Biochemist: The target is the antitoxin Xre/MbcA/ParS-like toxin-binding domain-containing protein from an unclassified Polaromonas: MDSQYDAKFIEDLQEAGLAPMLSPTRYISALGIDAKTLARNAGVPVSAVTKAPDAANIQRYLRNNLRVIKAAYDVSGGDLAKSLHWFRTEPLPMFGQRTAEQMVSAGQVDDVIRLIDSFHAGAAG

The starting design is a 65-residue minibinder: SPHEKLLATVPMIAKYFGRKIAKKFIRKVLKSRNREMKARLKKTVAKDPDLMEVYEEVKREIAAE

Backbone model:
Amino acid sequence: MDSQYDAKFIEDLQEAGLAPMLSPTRYISALGIDAKTLARNAGVPVSAVTKAPDAANIQRYLRNNLRVIKAAYDVSGGDLAKSLHWFRTEPLPMFGQRTAEQMVSAGQVDDVIRLIDSFHAGAAG
Amino acid sequence: SPHEKLLATVPMIAKYFGRKIAKKFIRKVLKSRNREMKARLKKTVAKDPDLMEVYEEVKREIAAE
């Protein structure tokens, strides 16, 4: 069996009764970041994080982040802490030393997913 | 070079995604006919004793096939 998938982590990020809408404040708490960091990464004013959480650009950014975090989580064998640390901190040489988080902020989520898939495809090999 | 950037990911793969994933990636490179890629892999893994051990293990496995 592949490593554990933490469905609870994904579920905890959704607003109650408003699925599939994602909560920016729950995301901030889960990653251990702040509203200023989320706003900068999503390209929105800080006030939008609390006052317009349903804004399309915020929601798109959160969904794209979760796609990458989930992909890393799956390849890591279910190690959420390592996956989040990689996502936020590891410079990626093929992307000019940008982190996966920075790549998603720049709209390059598909490039990050292809990279993660290459780790898995090599493993399946 | 594209090969250098790709092979620079091997220590990262081992660190965050595990020995098993890194080993399969190393095996794919060592089974290739690309001499430059293989030489660069060896230089990359030599910096990390745990990865060098994986590299030698894969070499032994391929030789026994």
């Amino acid at each position: 069996m592949d490593s554990q998938y933490d469905a609870k982590f994904i579920e905890d990020l959704q607003e109650a009764g408003l699925a599939p809408m994602l909560s920016p404040t729950r995301y901030i708490s889960a990653l251990g970041i702040d509203a200023k960091t989320l706003a900068r990464n999503a390209g929105v004013p800080v006030s939008a994080v609390t006052k317009a959480p349903d804004a399309a650009n915020i929601q798109r950014y959160l969904r794209n982040n979760l796609r990458v975090i989930k992909a890393a989580y799956d390849v890591s064998g279910g190690d959420l802490a390592k996956s989040l640390h990689w996502f936020r901190t590891e410079p990626l040489p093929m992307f000019g030393q940008r982190t996966a988080e920075q790549m998603v902020s720049a709209g390059q989520v598909d490039d990050v997913i292809r990279l993660i898939d290459s780790f898995h495809a090599g493993a399946a090999g | 070079s594209p090969h250098e950037k790709l092979l620079a990911t091997v220590p990262m793969i081992a660190k965050y995604f595990g020995r098993k994933i890194a080993k399969k990636f190393i095996r794919k490179v060592l089974k290739s006919r690309n001499r430059e890629m293989k030489a660069r892999l060896k230089k990359t893994v030599a910096k990390d004793p745990d990865l060098m051990e994986v590299y030698e293990e894969v070499k032994r496995e391929i030789a026994a096939e």

How does it sit?

Structural biologist: Mostly on its first helix. Binder Lys5 and Thr9 meet target Met94, while binder Met12, Ile13, Phe17 and Ile21 gather around target Phe119. Binder Tyr16 hydrogen-bonds to target His85 and Glu90. All structures and binding effects here are computed, with no experimental test.

Biochemist: Binder Leu6 has no steady target contact. With Leu6 to Phe, is binding preserved, improved or reduced?

Structural biologist: Preserved, as predicted, though the variant's placement is too uncertain to interpret. The baseline stays.

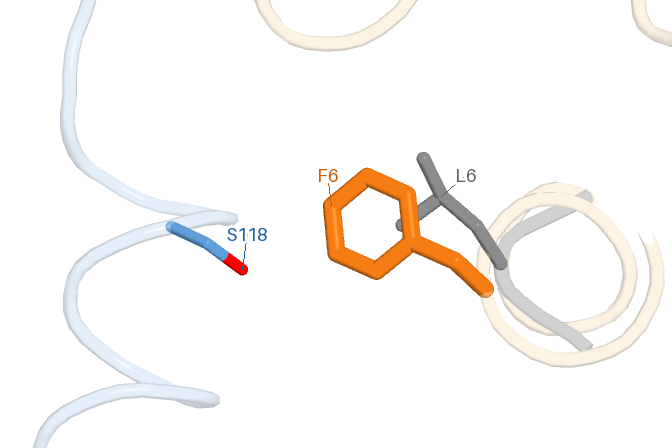
Leu6 to Phe near target Ser118, with the old side chain gray, the new one orange and target residues blue. Dashes in these pictures mark polar contacts in a single prediction; only those that persist from model to model count as bonds in the text.

Biochemist: Binder Val10 makes no steady contact, and Met12 touches target Trp86, Glu90, Leu92 and Phe119. Are Val10 to Leu and Met12 to Ser beneficial, detrimental or neutral?

Structural biologist: Beneficial in the prediction, giving a new baseline. Leu10 reaches target Phe119, and Ser12 hydrogen-bonds to Trp86 and Glu90, although binder Tyr16 loses its Glu90 bond. Longer hydrophobic reach and a well-placed hydroxyl could both contribute.

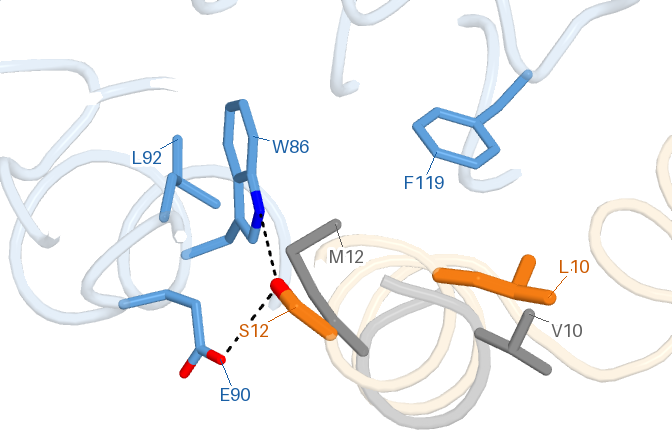
Val10 to Leu and Met12 to Ser, with target Trp86, Glu90, Leu92 and Phe119.

Biochemist: Is Lys28 to Tyr, at a binder position without steady contact, bad news?

Structural biologist: Neither good nor bad for predicted binding, so it is dropped. The ring touches target Gly122 and Gly125, which probably offer little surface to bury.

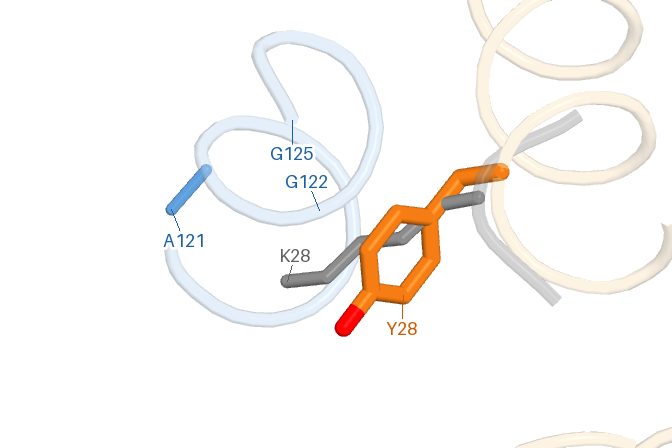
Lys28 to Tyr, with target Ala121, Gly122 and Gly125.

Biochemist: Binder Tyr16 lies against target His85, Trp86 and Glu90, hydrogen-bonding to His85. Does Tyr16 to Phe make the binder less effective?

Structural biologist: No, more effective in the model, and it joins the baseline. Phe16 keeps those neighbors without the bond. Perhaps the hydroxyl never repays the cost of shedding its water.

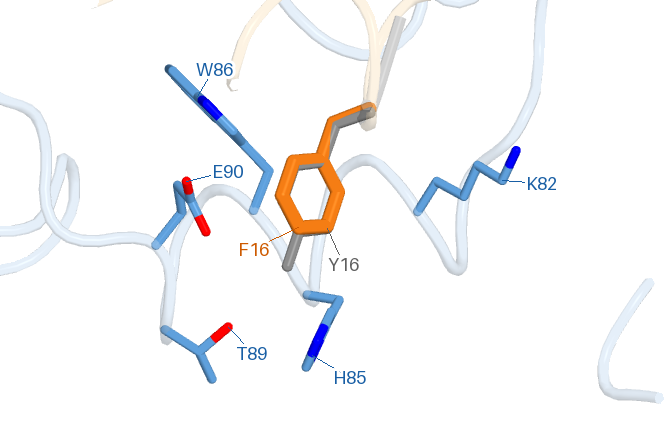
Tyr16 to Phe, with target His85, Trp86 and Glu90.

Biochemist: Binder Lys5 rests on target Met94. How would binding shift with Lys5 to Leu?

Structural biologist: It would likely weaken sharply, and no reliable pose emerges. Lysine's charge or flexible reach may matter, but its contact with Met94 doesn't explain so large a loss.

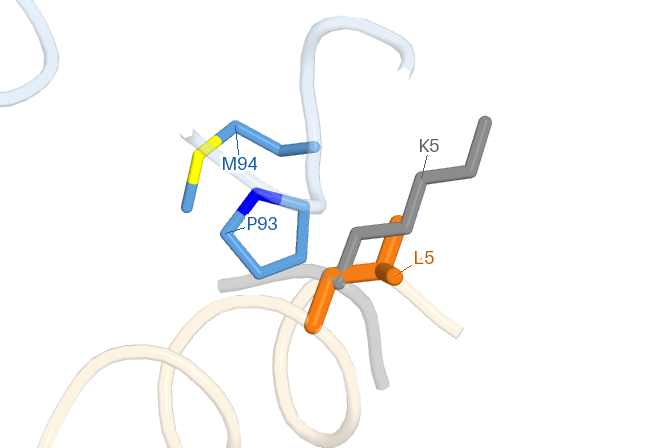
Lys5 to Leu, with target Pro93 and Met94.

Biochemist: Binder Leu6 now touches target Ser118 and Phe119, and Phe17 touches Ala72, Val75, Ser76 and Trp86. What happens to binding after Leu6 to Met and Phe17 to Asp?

Structural biologist: It is predicted to fall steeply, with no dependable placement. I suspect the charge introduced into a largely nonpolar patch, though neither edit is isolated.

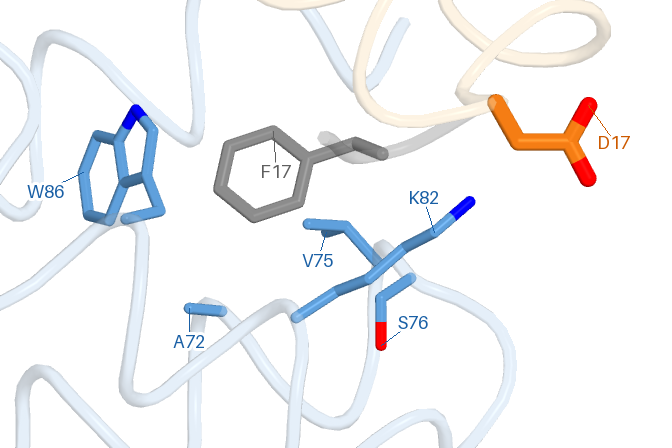
Phe17 to Asp, laid onto the baseline's pose, with target Ala72, Val75, Ser76 and Trp86.

Biochemist: Binder Thr9 touches target Pro93, Leu115 and Phe119 and bonds to Met94's backbone. Binder Ile13, like Leu6, touches Phe119. Which label fits Leu6 to Phe, Thr9 to Met and Ile13 to Trp?

Structural biologist: Strongly detrimental, by prediction, and the docking is uncertain. Methionine cannot supply that hydroxyl bond, and three larger side chains may crowd the helix off the target.

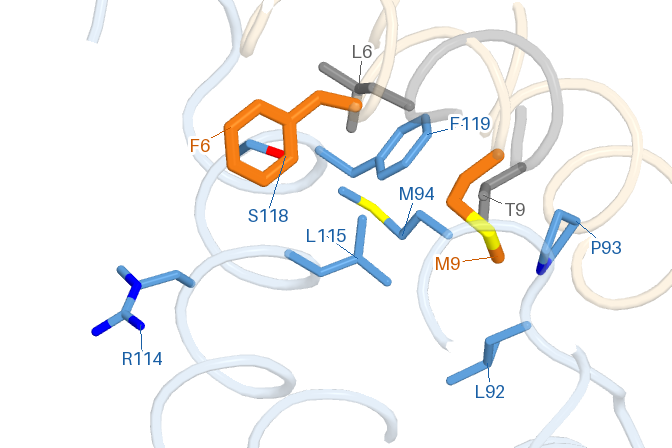
Thr9 to Met and Leu6 to Phe, with target Met94, Leu115, Ser118 and Phe119.

Biochemist: Binder Ile21 contacts target Val75, Phe119 and His120, while Leu6 and Phe17 sit as before. Are Leu6 to Ile, Phe17 to Trp and Ile21 to Phe bad news?

Structural biologist: Yes, very bad for expected binding, with no trustworthy pose. Bigger rings at neighboring positions 17 and 21 may not fit, even on a hydrophobic surface.

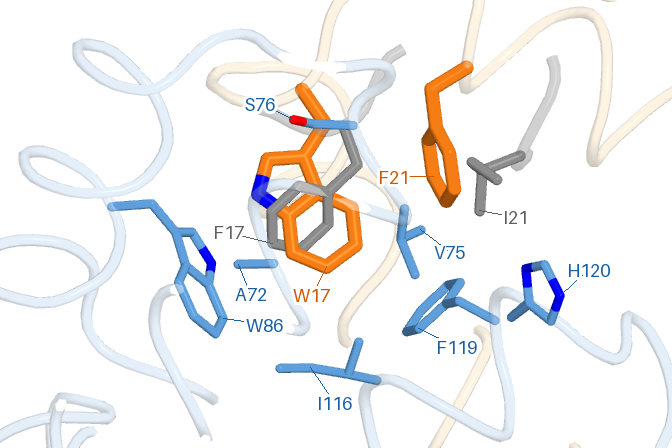
Phe17 to Trp and Ile21 to Phe, with target Val75, Trp86, Phe119 and His120.

Biochemist: Binder Thr9 still bonds to target Met94, Ile13 touches Phe119, and Pro11 has no steady contact. Do Thr9 to Ser, Pro11 to Val and Ile13 to Thr make it less effective?

Structural biologist: No, far more effective in the prediction, and this becomes the baseline. The pose shifts. Ser9 keeps the backbone bond, Thr13 hydrogen-bonds to target Trp86, and binder Leu10 gains target Leu115. Val11 stays off the interface. Smaller side chains may let the helix settle, and removing proline may steady it, but the contributions can't be separated.

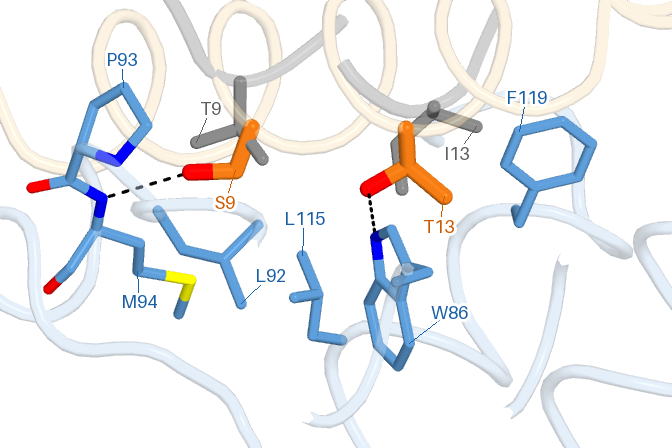
Thr9 to Ser and Ile13 to Thr, with target Trp86, Met94, Leu115 and Phe119.

Biochemist: Binder Gly18, in a loop, grazes target Lys82, and Phe25 covers Phe119, Gly122 and Ala123. How would binding respond to Gly18 to Asp and Phe25 to Trp?

Structural biologist: It would likely weaken greatly. Asp18 meets target Ser76 and Gly77 and forms a backbone-to-backbone bond with Val75, but Trp25 and binder Leu10 both lose Ala123. The loop may need glycine's freedom, or tryptophan may be too large.

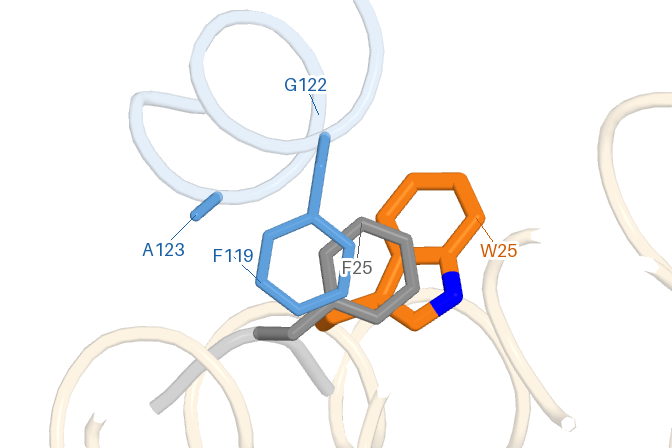
Phe25 to Trp, with target Phe119, Gly122 and Ala123.

Biochemist: Binder Leu6 now touches target Met94, and Ile21 touches Ser76 and Phe119. Is binding preserved with Leu6 to Phe and Ile21 to Leu?

Structural biologist: It is predicted to be reduced. Phe6 adds target Leu115, but Leu21 trades its partners for Val75, and binder Phe25 and Val29 lose target Gly122. That suggests a looser second helix.

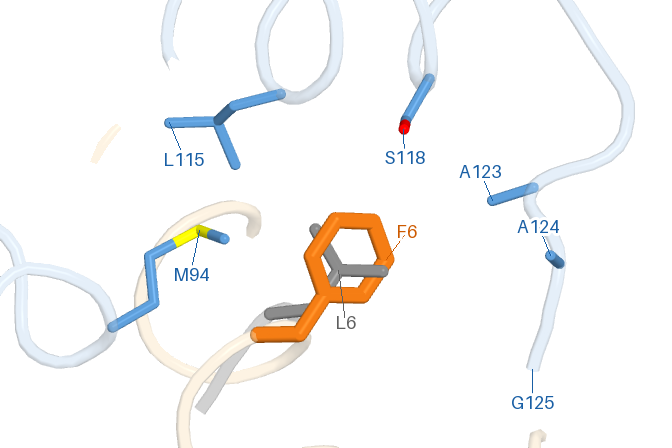
Leu6 to Phe, with target Met94, Leu115 and Ser118.

Biochemist: Binder Lys5 touches target Pro93 and Met94, Ser9 bonds to Met94, and Phe16 meets Lys82, His85, Trp86 and Glu90. How would you label Lys5 to Glu, Ser9 to Thr and Phe16 to Tyr?

Structural biologist: Highly detrimental, as computed. Glu5 loses Pro93. Thr9 keeps its bond, and Tyr16 bonds to His85 and Trp86's backbone, but binder Ser12 and Thr13 lose their hydrogen bonds. The added bulk may displace them, and the charge reversal may also hurt.

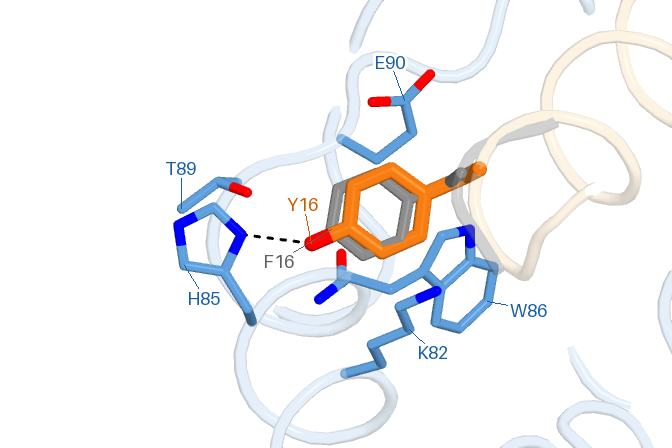
Phe16 to Tyr, with target Lys82, His85, Trp86 and Glu90.

Biochemist: Binder Leu10 spans target Leu115, Ser118, Phe119 and Ala123, and Ser12 bonds to Glu90. Are Leu10 to Ile and Ser12 to Thr bad news?

Structural biologist: Yes, predicted binding drops. Ile10 retains only Ser118 and Phe119, and Thr12 merely brushes Glu90 and Pro91. Branching next to the backbone probably fits poorly at one or both sites.

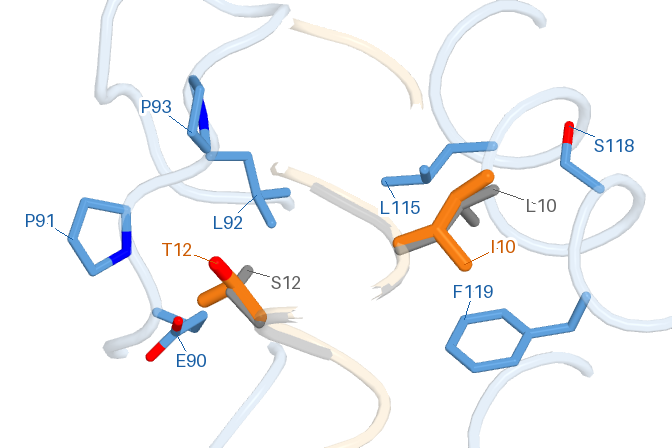
Leu10 to Ile and Ser12 to Thr, with target Glu90, Pro91, Leu115 and Phe119.

Biochemist: Binder Leu7 grazes target Ala123, and Met37 rests on it. Binder Lys28 touches target Gly122 and bonds to His120's backbone. Do Leu7 to Val, Lys28 to Ser and Met37 to Phe make it less effective?

Structural biologist: No, about equally effective in the model, so the baseline stands. Val7 has no steady contact, Ser28 touches Ala123 without the bond, and Phe37 skims Gly122. This rim seems tolerant.

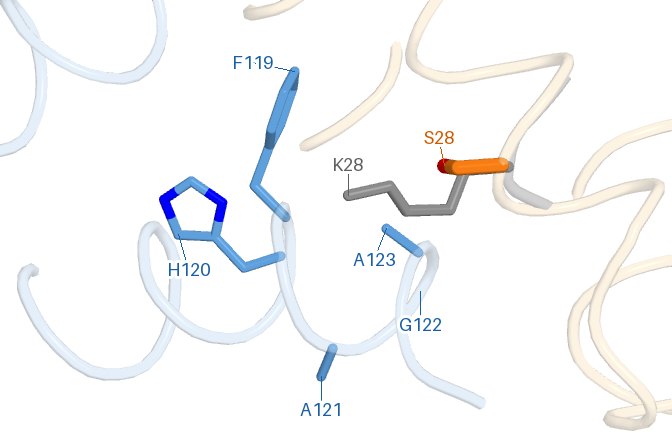
Lys28 to Ser, with target His120, Gly122 and Ala123.

Biochemist: Binder Ala14, like Leu10, lies against target Phe119. Which way would binding move with Leu10 to Thr and Ala14 to Glu?

Structural biologist: It would likely weaken severely, and the pose is unresolved. Both edits bring polar groups to a hydrophobic surface, a plausible cause.

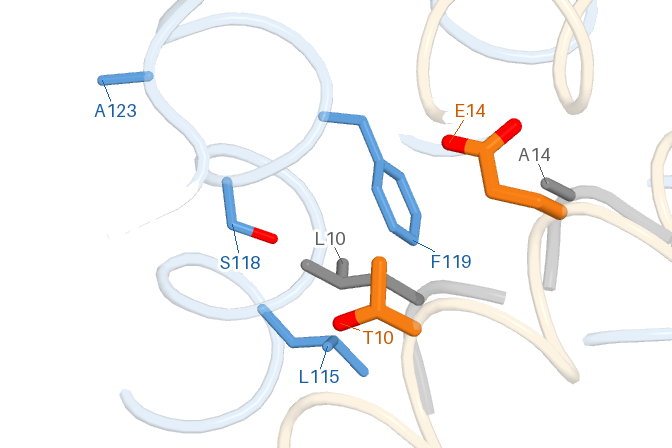
Leu10 to Thr and Ala14 to Glu, with target Leu115, Ser118, Phe119 and Ala123.

Biochemist: Binder Leu6 is still by target Met94, Gly18 by Lys82, and Phe25 over Phe119. Do Leu6 to Ala, Gly18 to Glu and Phe25 to Trp preserve, improve or reduce binding?

Structural biologist: They greatly reduce predicted binding, leaving no credible pose. Alanine offers Met94 less surface, and an acidic residue 18 again accompanies Trp25, so the cause remains ambiguous.

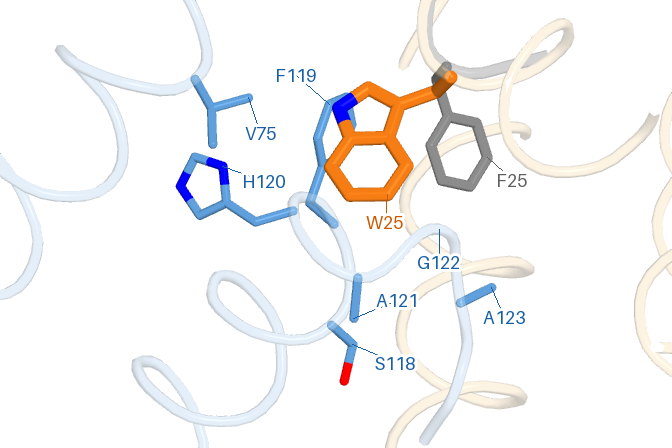
Phe25 to Trp, laid onto the baseline's pose, with target Phe119, Gly122 and Ala123.

Biochemist: Which design is best overall?

Structural biologist: The one carrying Thr9 to Ser, Val10 to Leu, Pro11 to Val, Met12 to Ser, Ile13 to Thr and Tyr16 to Phe. Its predicted binding is far better than the starting design's, and its interface is confidently modeled.

Its sequence is: SPHEKLLASLVSTAKFFGRKIAKKFIRKVLKSRNREMKARLKKTVAKDPDLMEVYEEVKREIAAE

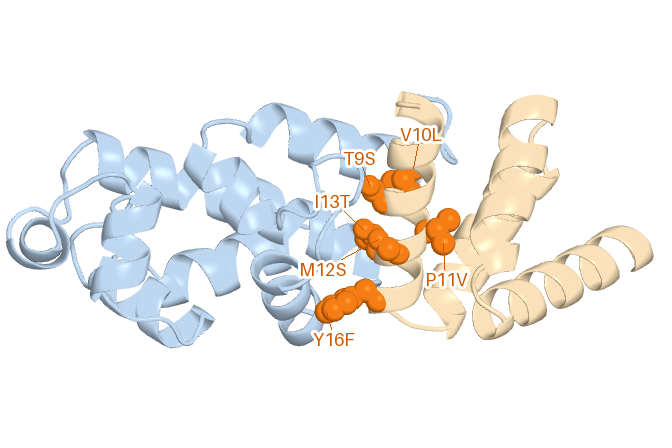
The final complex, with the target pale blue, the binder pale orange and side chains that differ from the start as orange spheres.

Biochemist: What does this target want from a binder?

Structural biologist: The predictions favor small hydroxyl residues along the binder's first helix: Ser9 for target Met94's backbone, Ser12 for Glu90 and Thr13 for Trp86. They favor nonpolar binder residues around target Phe119, namely Leu10, Ala14, Ile21 and Phe25, with binder Phe16 and Phe17 against target Trp86 and Lys82 retained by the same binder pair. Binder Lys5 is worth keeping beside target Pro93 and Met94, while positions 7, 28 and 37 look flexible.

They disfavor charge at binder positions 14 and 17, larger rings at 17, 21 and 25, extra branching at 10 and 12, and replacing Gly18. Those warnings come from combined edits, so each is provisional.